Mutational review of a minibinder against a DUF4440 domain-containing protein

The target is a DUF4440 domain-containing protein from Bacteroidota.

Target sequence: MKTISSFSLLFILISSCCNNTENNMKLWKDEVIATEAEFCKSVENNGLQKAFTEFSADEVVLLRSNKLVKGKNSINDFYQNYSNANEKIKLIWEPDFVDVSISGDMAYTYGNYIFTTYDSSGIAKSDTGIFHTVWKRQQNGEWRFVWD

Starting binder sequence: SLFDKMKGMSLKQIKKLEKDIIKALRDNGATDKQLDSIRDLFGEVKKPKDKGEDDSDPIATLILALDFLLGPLFDLIEEITEKVANQ

Co-folded model of the target and the binder:
């Protein structure tokens, strides 16, 4: 009968834990990237009001105009006056960076967005900006942003 | 709100607002590309709308652009708008 020493068993457990953590973090990063893409597509298809409301968490904070817009209902109200602008704008982004907590409960992203406006003749002008978003995993397993 | 204040402005007030905003943004380092984008959007605000057109409100588009493109300078935009609205 061959017995594993206490040091060998501890090393095996530590190595297995590190591999599981690395694999889980890759999976979770991929989930956040996919959520960002769904959010971007929802802005295109449904507009800023519906998309920012749907993809935010209940406890969201939005930093706009050096003010804090707190809570999902406040985000919905914030964009109410701009729902008719969606046909004259386009907003496209993809994260350049994603990091996820070791426990997989929080993540943050940043990258560049392209903001395009169209005049009455359909002529486009585009400019870039930087986004920085914090995501939190919800009880149902989905990612929703808590800071943008 | 900024939207309500701009919505209530006369054409004369909008022209003054544009001049004051463009000067302030240039003085605070806005790029020529950013200024051109803002000028074009003010142009849309000043145009009369065609009858029967269901286009988005050009004031809303301008404010979104100011927010997205000029972020840290937006407090200055609100201050200038308030001054012009009270003229």
């Amino acid at each position: 009968m061959k017995t594993i020493s206490s040091f060998s068993l501890l090393f095996i457990l530590i190595s297995s834990c590190c591999n599981n953590t690395e694999n889980n973090m890759k999976l979770w990063k991929d989930e956040v990237i996919a959520t960002e893409a769904e959010f971007c597509k929802s802005v295109e298809n449904n507009g800023l009001q519906k998309a920012f409301t749907e993809f935010s968490a209940d406890e969201v904070v939005l930093l706009r105009s050096n003010k804090l817009v707190k809570g999902k209902n406040s985000i919905n109200d914030f964009y109410q006056n701009y729902s008719n602008a969606n046909e004259k704008i386009k907003l496209i982004w993809e994260p350049d960076f994603v990091d996820v907590s070791i426990s997989g409960d929080m993540a943050y992203t940043y990258g560049n967005y392209i903001f395009t406006t169209y005049d009455s003749s359909g002529i486009a002008k585009s400019d870039t900006g930087i986004f920085h978003t914090v995501w939190k995993r919800q009880q149902n397993g989905e990612w929703r942003f808590v800071w943008d | 709100s900024l939207f309500d204040k701009m919505k209530g402005m006369s054409l004369k007030q909008i022209k003054k607002l544009e001049k004051d905003i463009i000067k302030a943004l240039r003085d605070n380092g806005a790029t020529d590309k950013q200024l051109d984008s803002i000028r074009d959007l003010f142009g849309e605000v000043k145009k009369p709308k065609d009858k029967g057109e269901d286009d988005s409100d050009p004031i809303a588009t301008l404010i979104l652009a100011l927010d997205f493109l000029l972020g840290p300078l937006f407090d200055l935009i609100e201050e200038i708008t308030e001054k012009v609205a009270n003229q």

All structures are computed rather than measured, as is every verdict on whether a mutation strengthens, weakens or maintains binding.

Step 1. Mutating the binder's Glu44 to Asp, Thr61 to Ile and Asp75 to Asn is predicted to improve binding over the starting design. In helix 4, Thr61 lies against target Thr117, whereas Ile61 meets target Lys88 and Ile89, whose carbon chains plausibly suit a nonpolar neighbour. In helix 3, the shorter Asp44 gives up hydrogen bonding to target Ser120 but also escapes the like charge of target Asp119. In helix 5, Asn75 touches target Asn66 without the former hydrogen bond. Binder Asp67 also gains contact with target Arg64 and Ser65. No single mutation can be credited, and all three are carried forward.

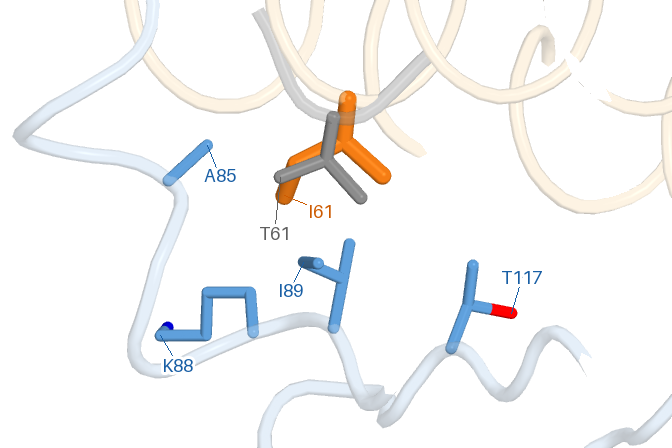
Binder Thr61 to Ile, with the old side chain in gray, the new one in orange, and target Ala85, Lys88, Ile89 and Thr117 in blue. Here and below, any dashes link polar atoms that lie close in one sampled model; the description keeps to bonds found in a majority of the models.

Step 2. With Ser37 to Thr in binder helix 3, the modelled interface improves. Both side chains hydrogen-bond to target Asp127, so the mutation keeps the hydroxyl's role while adding a methyl group. Further along the helix, Asp44 picks up hydrogen bonding to target Ser120, although Asp40 comes close to the negative charge of target Asp119. Threonine may help seat the helix as a whole, and it is retained.

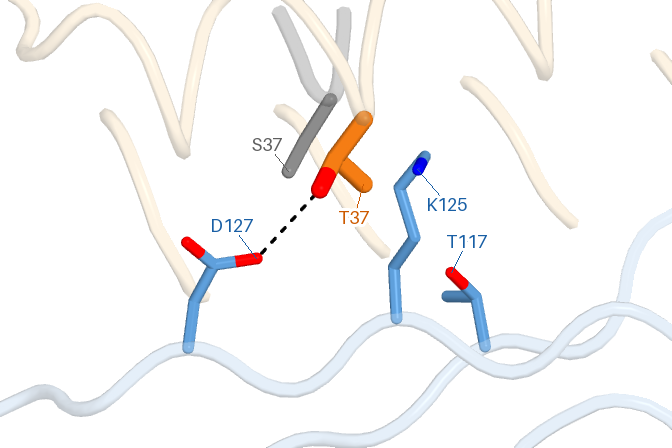
Binder Ser37 to Thr, with target Thr117, Lys125 and Asp127.

Step 3. Glu78 to Arg, in binder helix 5, is predicted to be severely damaging. Glutamate forms a salt bridge with target Lys67, while arginine finds no lasting partner. The likely cause is the charge reversal, which replaces an attraction to lysine with possible repulsion. Binder Asp44 also loses contacts with target Asp119 and Ser120, suggesting that the disturbance spreads. Glu78 stays.

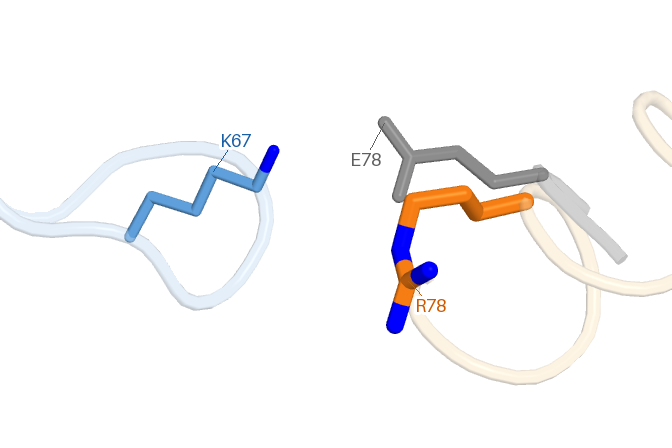
Binder Glu78 to Arg, with target Lys67.

Step 4. A binder combining Leu64 to Val, Ala65 to Leu and Asn75 to Asp underperforms in silico by a wide margin. In the best design so far, helix 4 sets Leu64 against target Leu48 and Tyr82 and Ala65 against target Phe115, while Asn75 only grazes target Ser65 and Asn66. The variant cannot be placed reliably on the target, so its contacts are unknown. Shrinking one nonpolar side chain and enlarging its neighbour may spoil the fit, but this step cannot separate the three effects. None of the mutations is kept.

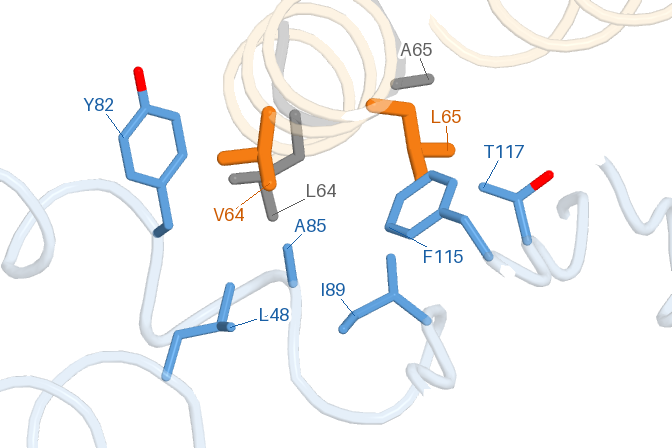
Binder Leu64 to Val and Ala65 to Leu, overlaid on the earlier pose, with target Leu48, Tyr82, Ile89 and Phe115.

Step 5. Leu64 to Val alone is predicted to impair binding greatly. Leucine's contacts with target Leu48 and Tyr82 give way to a complex with no dependable arrangement. Valine is also hydrophobic, but it is shorter and less suited to a helix, so it may fail to reach those partners. This mutation could by itself account for the result of step 4. The binder keeps Leu64.

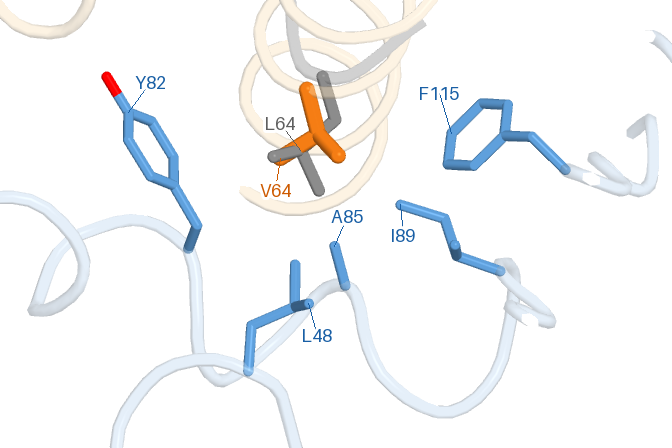
Binder Leu64 to Val, with target Leu48, Tyr82, Ala85, Ile89 and Phe115.

Step 6. When the binder's Ala65 is mutated to Lys, the modelled interface deteriorates sharply. Alanine rests its methyl group on target Phe115, and with lysine no trustworthy binding geometry emerges. A long, charged side chain probably fits poorly against this aromatic surface, though either size or charge could be responsible. The mutation is dropped.

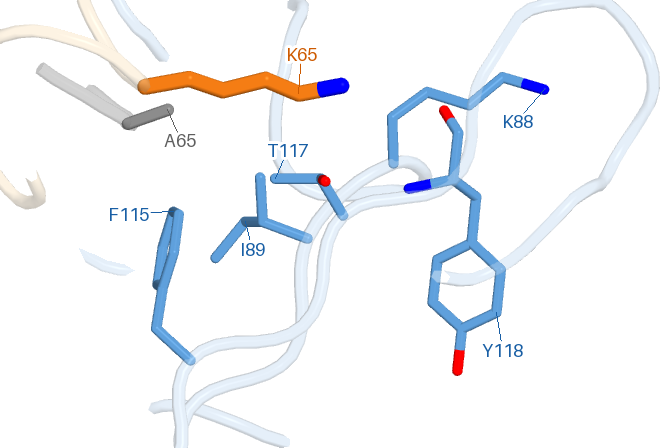
Binder Ala65 to Lys, overlaid on the earlier pose, with target Lys88, Ile89, Phe115, Thr117 and Tyr118.

Step 7. A binder carrying Ala65 to Ile is predicted to bind far worse. Isoleucine should be chemically compatible with target Phe115, yet the binder's position again becomes uncertain. Since both a charged and a nonpolar replacement fare badly, bulk is the simplest explanation: helix 4 seems to approach the target so closely here that only a small residue fits. Ala65 remains.

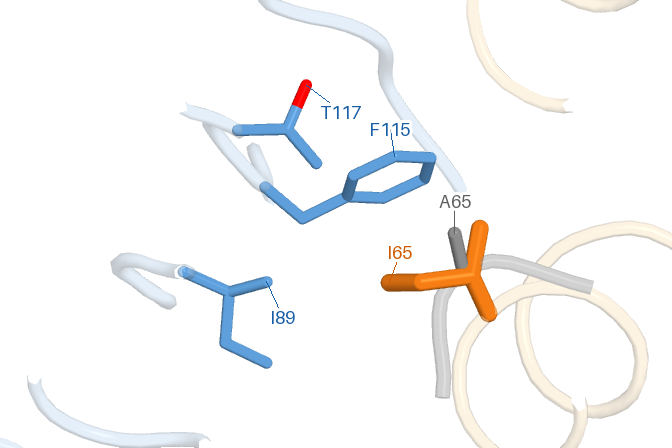
Binder Ala65 to Ile, with target Ile89, Phe115 and Thr117.

Step 8. Thr37 to Arg, in binder helix 3, underperforms heavily in silico. In place of threonine's hydrogen bond to target Asp127, arginine forms a salt bridge with that residue and hydrogen-bonds to target Thr117 and the backbone of target Lys125. However, binder Lys33 loses its hydrogen bond to the backbone of target Ser126, and binder Asp40 no longer rests against target Lys125. The attractive new contacts do not explain the result, though accommodating arginine may displace its neighbours. Thr37 is kept.

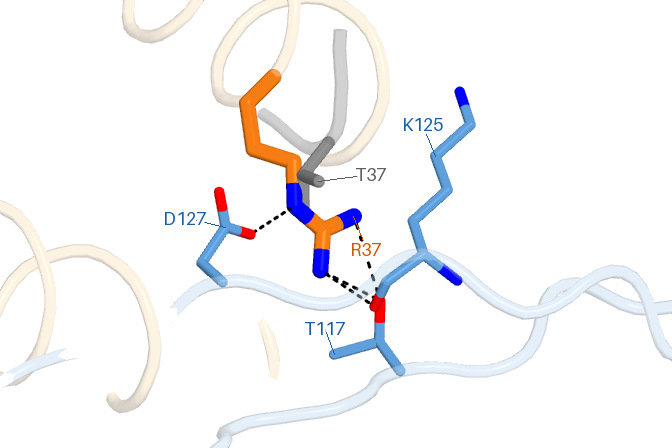
Binder Thr37 to Arg, with target Thr117, Lys125 and Asp127.

Step 9. Ile63 to Tyr, in binder helix 4, is predicted to be highly damaging. Either residue lies against target Tyr82, and the losses appear over in helix 3. There, Thr37 stops hydrogen-bonding to target Asp127, and Asp44 loses contact with target Asp119 and the backbone of target Ser120. The larger ring may shift the binder enough to loosen these interactions. Ile63 stays.

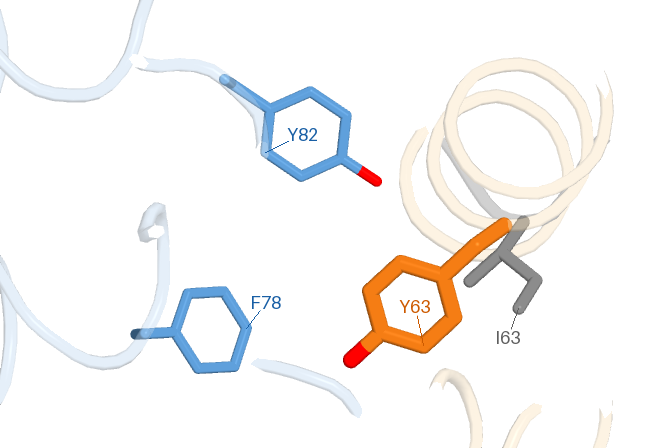
Binder Ile63 to Tyr, with target Phe78 and Tyr82.

Step 10. Together, the binder mutations Leu41 to Asn, Asp54 to Glu and Leu64 to Phe are predicted to impair binding severely. Beforehand, Leu41 in helix 3 touches target Thr117, loop residue Asp54 forms a salt bridge with target Lys88, and Leu64 meets target Leu48 and Tyr82. The variant has no reliable placement to compare. Added polarity at 41, extra length at 54 or a bulky ring at 64 could each contribute, and the set is discarded.

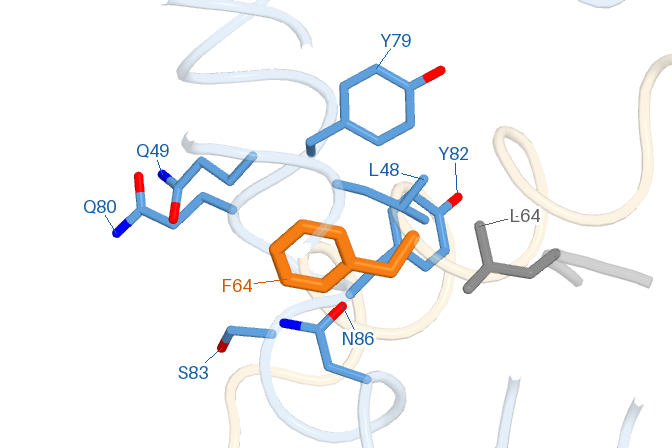
Binder Leu64 to Phe, overlaid on the earlier pose, with target residues including Leu48, Tyr79 and Tyr82.

Step 11. With the single binder mutation Leu41 to Gln, the design is predicted to bind much worse. Leucine covers target Thr117, whereas the glutamine variant settles into no convincing orientation. The two side chains are broadly similar in size, which suggests that nonpolar character matters, whether for meeting the threonine's methyl group or for supporting the binder's own fold. Leu41 is retained.

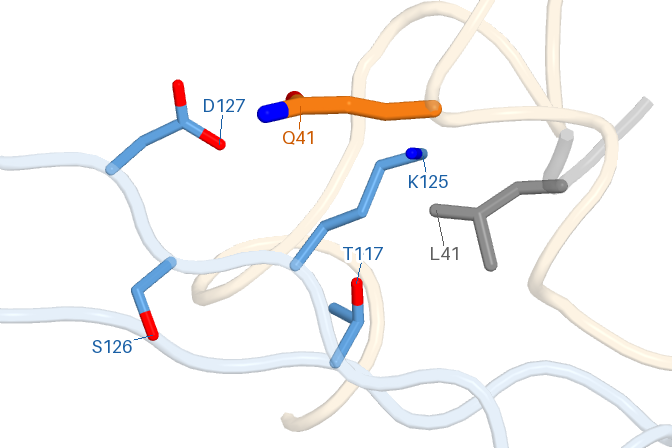
Binder Leu41 to Gln, overlaid on the earlier pose, with target Thr117, Lys125, Ser126 and Asp127.

Step 12. After the binder mutations Asp55 to Glu, Phe68 to Met and Glu78 to Ser, the modelled interface deteriorates greatly. Phe68, in helix 4, nestles among target Leu48, Leu91, Tyr113 and Phe115. Methionine keeps contact with target Leu91 and Tyr113, and its backbone still hydrogen-bonds to the latter, but it misses the rest of that patch. Ser78 cannot form the salt bridge to target Lys67, and loop position 55 loses a faint contact with target Asn84. The missing ring and the missing charge are both plausible causes. Nothing is carried forward.

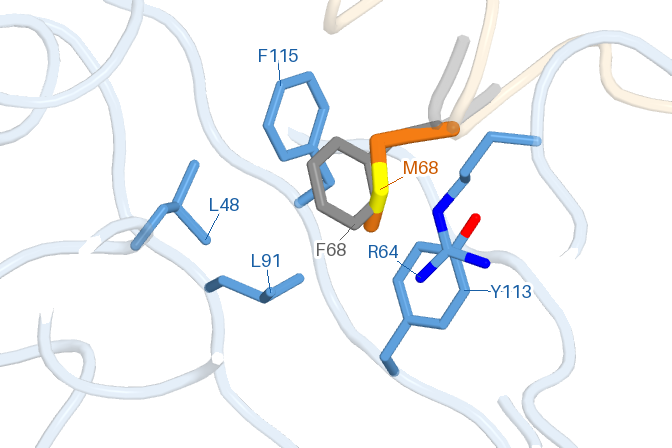
Binder Phe68 to Met, with target Leu48, Arg64, Leu91, Tyr113 and Phe115.

Step 13. The binder with Lys33 to Arg, Gln34 to Glu and Glu78 to Asp strongly underperforms in silico. In helix 3, Arg33 preserves the hydrogen bond to the backbone of target Ser126 and adds a salt bridge to target Asp127, which position 34 only brushes before and after. Asp78 loses the link to target Lys67 despite keeping its charge, presumably because it is too short. Binder Asp40 and Asp44 also lose contacts with target Lys125 and Asp119, respectively. The broken salt bridge echoes step 3 but is not isolated here, and all three mutations are dropped.

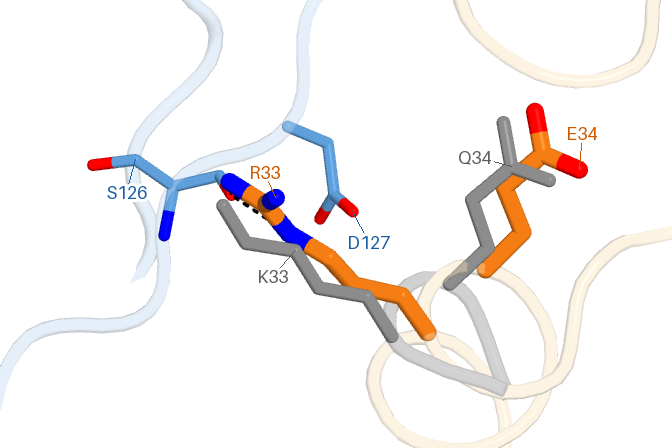
Binder Lys33 to Arg and Gln34 to Glu, with target Ser126 and Asp127.

Step 14. Combining Asp55 to Glu, Ala60 to Pro and Asp67 to Arg in the binder is predicted to be very damaging. In the best design so far, Asp55 skims target Asn84, Ala60 touches target Tyr82, and Asp67 lies against target Arg64 while hydrogen-bonding to target Ser65. The variant's placement is too uncertain to read. Proline may distort helix 4, and Arg67 may be repelled by target Arg64, but neither is tested alone. The combination is set aside.

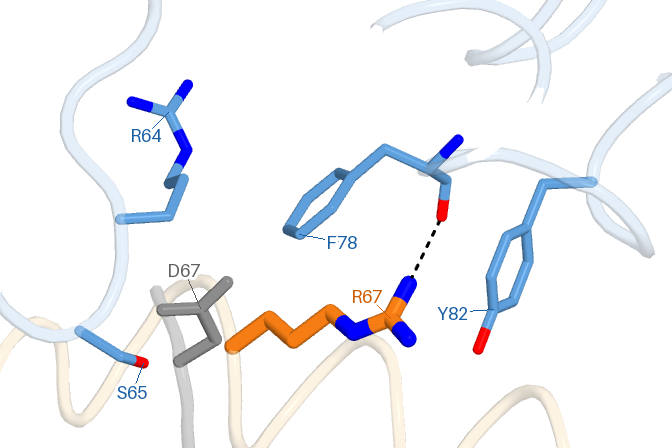
Binder Asp67 to Arg, with target Arg64, Ser65, Phe78 and Tyr82.

Step 15. With Leu64 to Tyr, Ala65 to Leu and Gly71 to Asn, the binder is predicted to bind far worse. No credible arrangement replaces the one in which Leu64 and Ala65 sit on target Leu48, Tyr82 and Phe115, with loop residue Gly71 just reaching target Ser65. Crowding would agree with steps 6 and 7, although losing glycine could also strain the loop. The best design so far is unchanged.

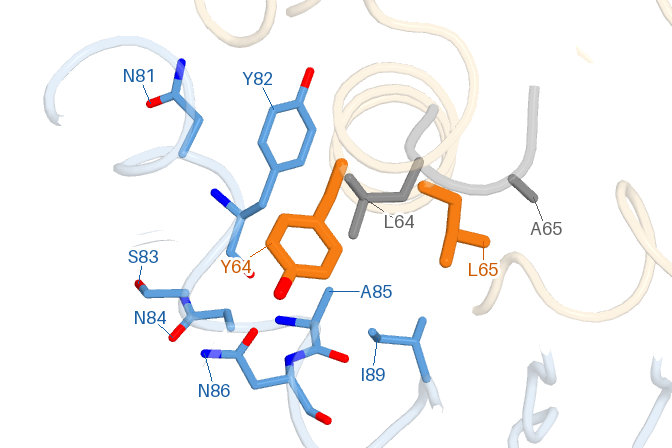
Binder Leu64 to Tyr and Ala65 to Leu, overlaid on the earlier pose, with target Asn81 through Asn86 and Ile89.

Step 16. Leu70 to Phe, in binder helix 4, is predicted to be advantageous. Neither residue makes a persistent contact with the target, and the only difference at the interface is that binder Leu69 no longer touches target Phe115. The contacts therefore do not explain the gain, though better packing within the binder is one possibility. Phe70 is carried forward.

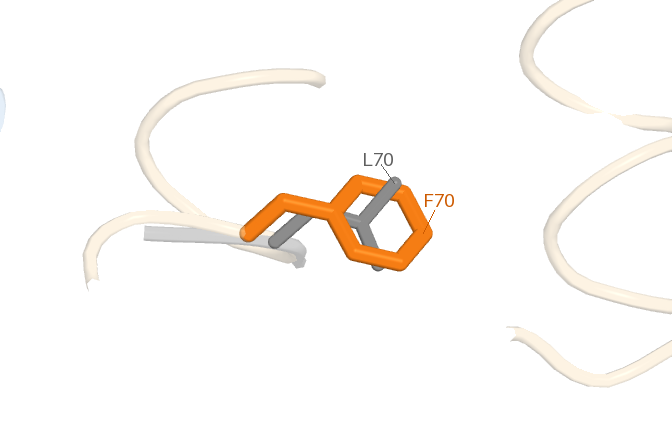
Binder Leu70 to Phe, with no target residue near enough to be drawn.

Step 17. Asp44 to Glu, which restores the binder's starting residue, outperforms the best design so far in silico. Both acids touch target Asp119 and hydrogen-bond to the side chain and backbone of target Ser120. Glutamate brings its charge close to target Asp119, and binder Asp40 loses a salt bridge with target Lys125, so the contacts offer no clear reason for the gain. Glutamate's greater preference for helices may contribute. The result hints that step 1 owes its improvement to its other mutations, although the background now differs. Glu44 is kept.

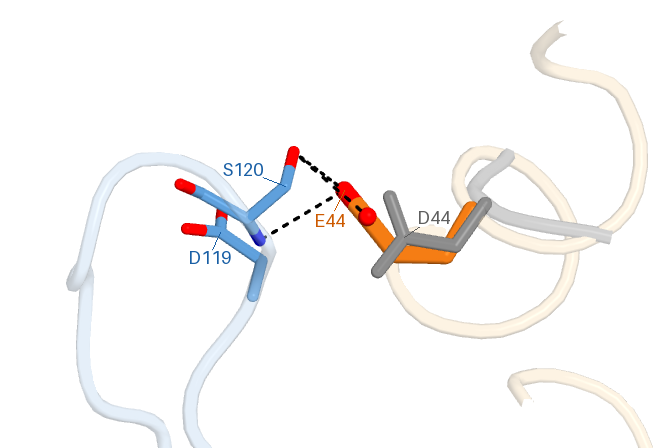
Binder Asp44 to Glu, with target Asp119 and Ser120.

The design from step 17 is the best overall. It differs from the start by Ser37 to Thr, Thr61 to Ile, Leu70 to Phe and Asp75 to Asn. It is predicted to bind far better than the starting design, and its interface is modelled with confidence.

Final binder sequence: SLFDKMKGMSLKQIKKLEKDIIKALRDNGATDKQLDTIRDLFGEVKKPKDKGEDDSDPIAILILALDFLFGPLFNLIEEITEKVANQ

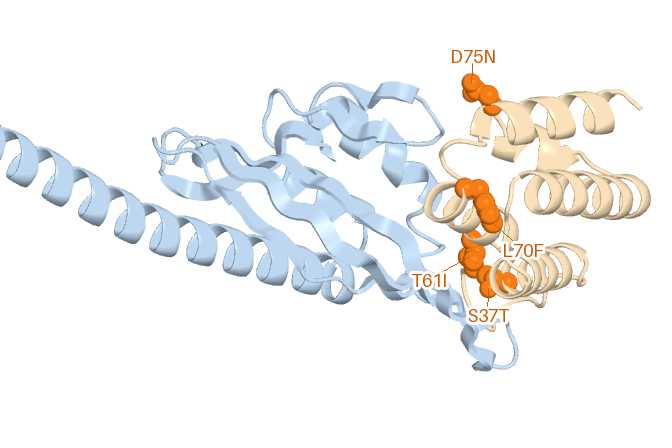
The final complex, with the target in pale blue, the binder in pale orange and the side chains that differ from the start as orange spheres.

Against this target, the predictions favor a closely fitted nonpolar face on binder helix 4: leucine at 64 against target Leu48, Tyr82 and Ile89, a small alanine at 65 against target Phe115, and isoleucine rather than tyrosine at 63 beside target Tyr82. Binder Phe68 and Ile61 extend that face, and Asp67 meets target Arg64 and Ser65, though these three are tested only in combinations.

Around that face, the predictions favor binder Leu41 over target Thr117, a compact hydroxyl-bearing Thr37 for target Asp127, Glu44 at target Ser120, and Glu78, with the charge and reach to pair with target Lys67. They also favor Phe70, away from direct contact. They disfavor shortening binder Leu64, adding bulk at 37, 63 or 65, making 41 polar and reversing the charge at 78. Even a side chain that gains contacts of its own can lower predicted binding, so the rest of the interface needs checking after each mutation.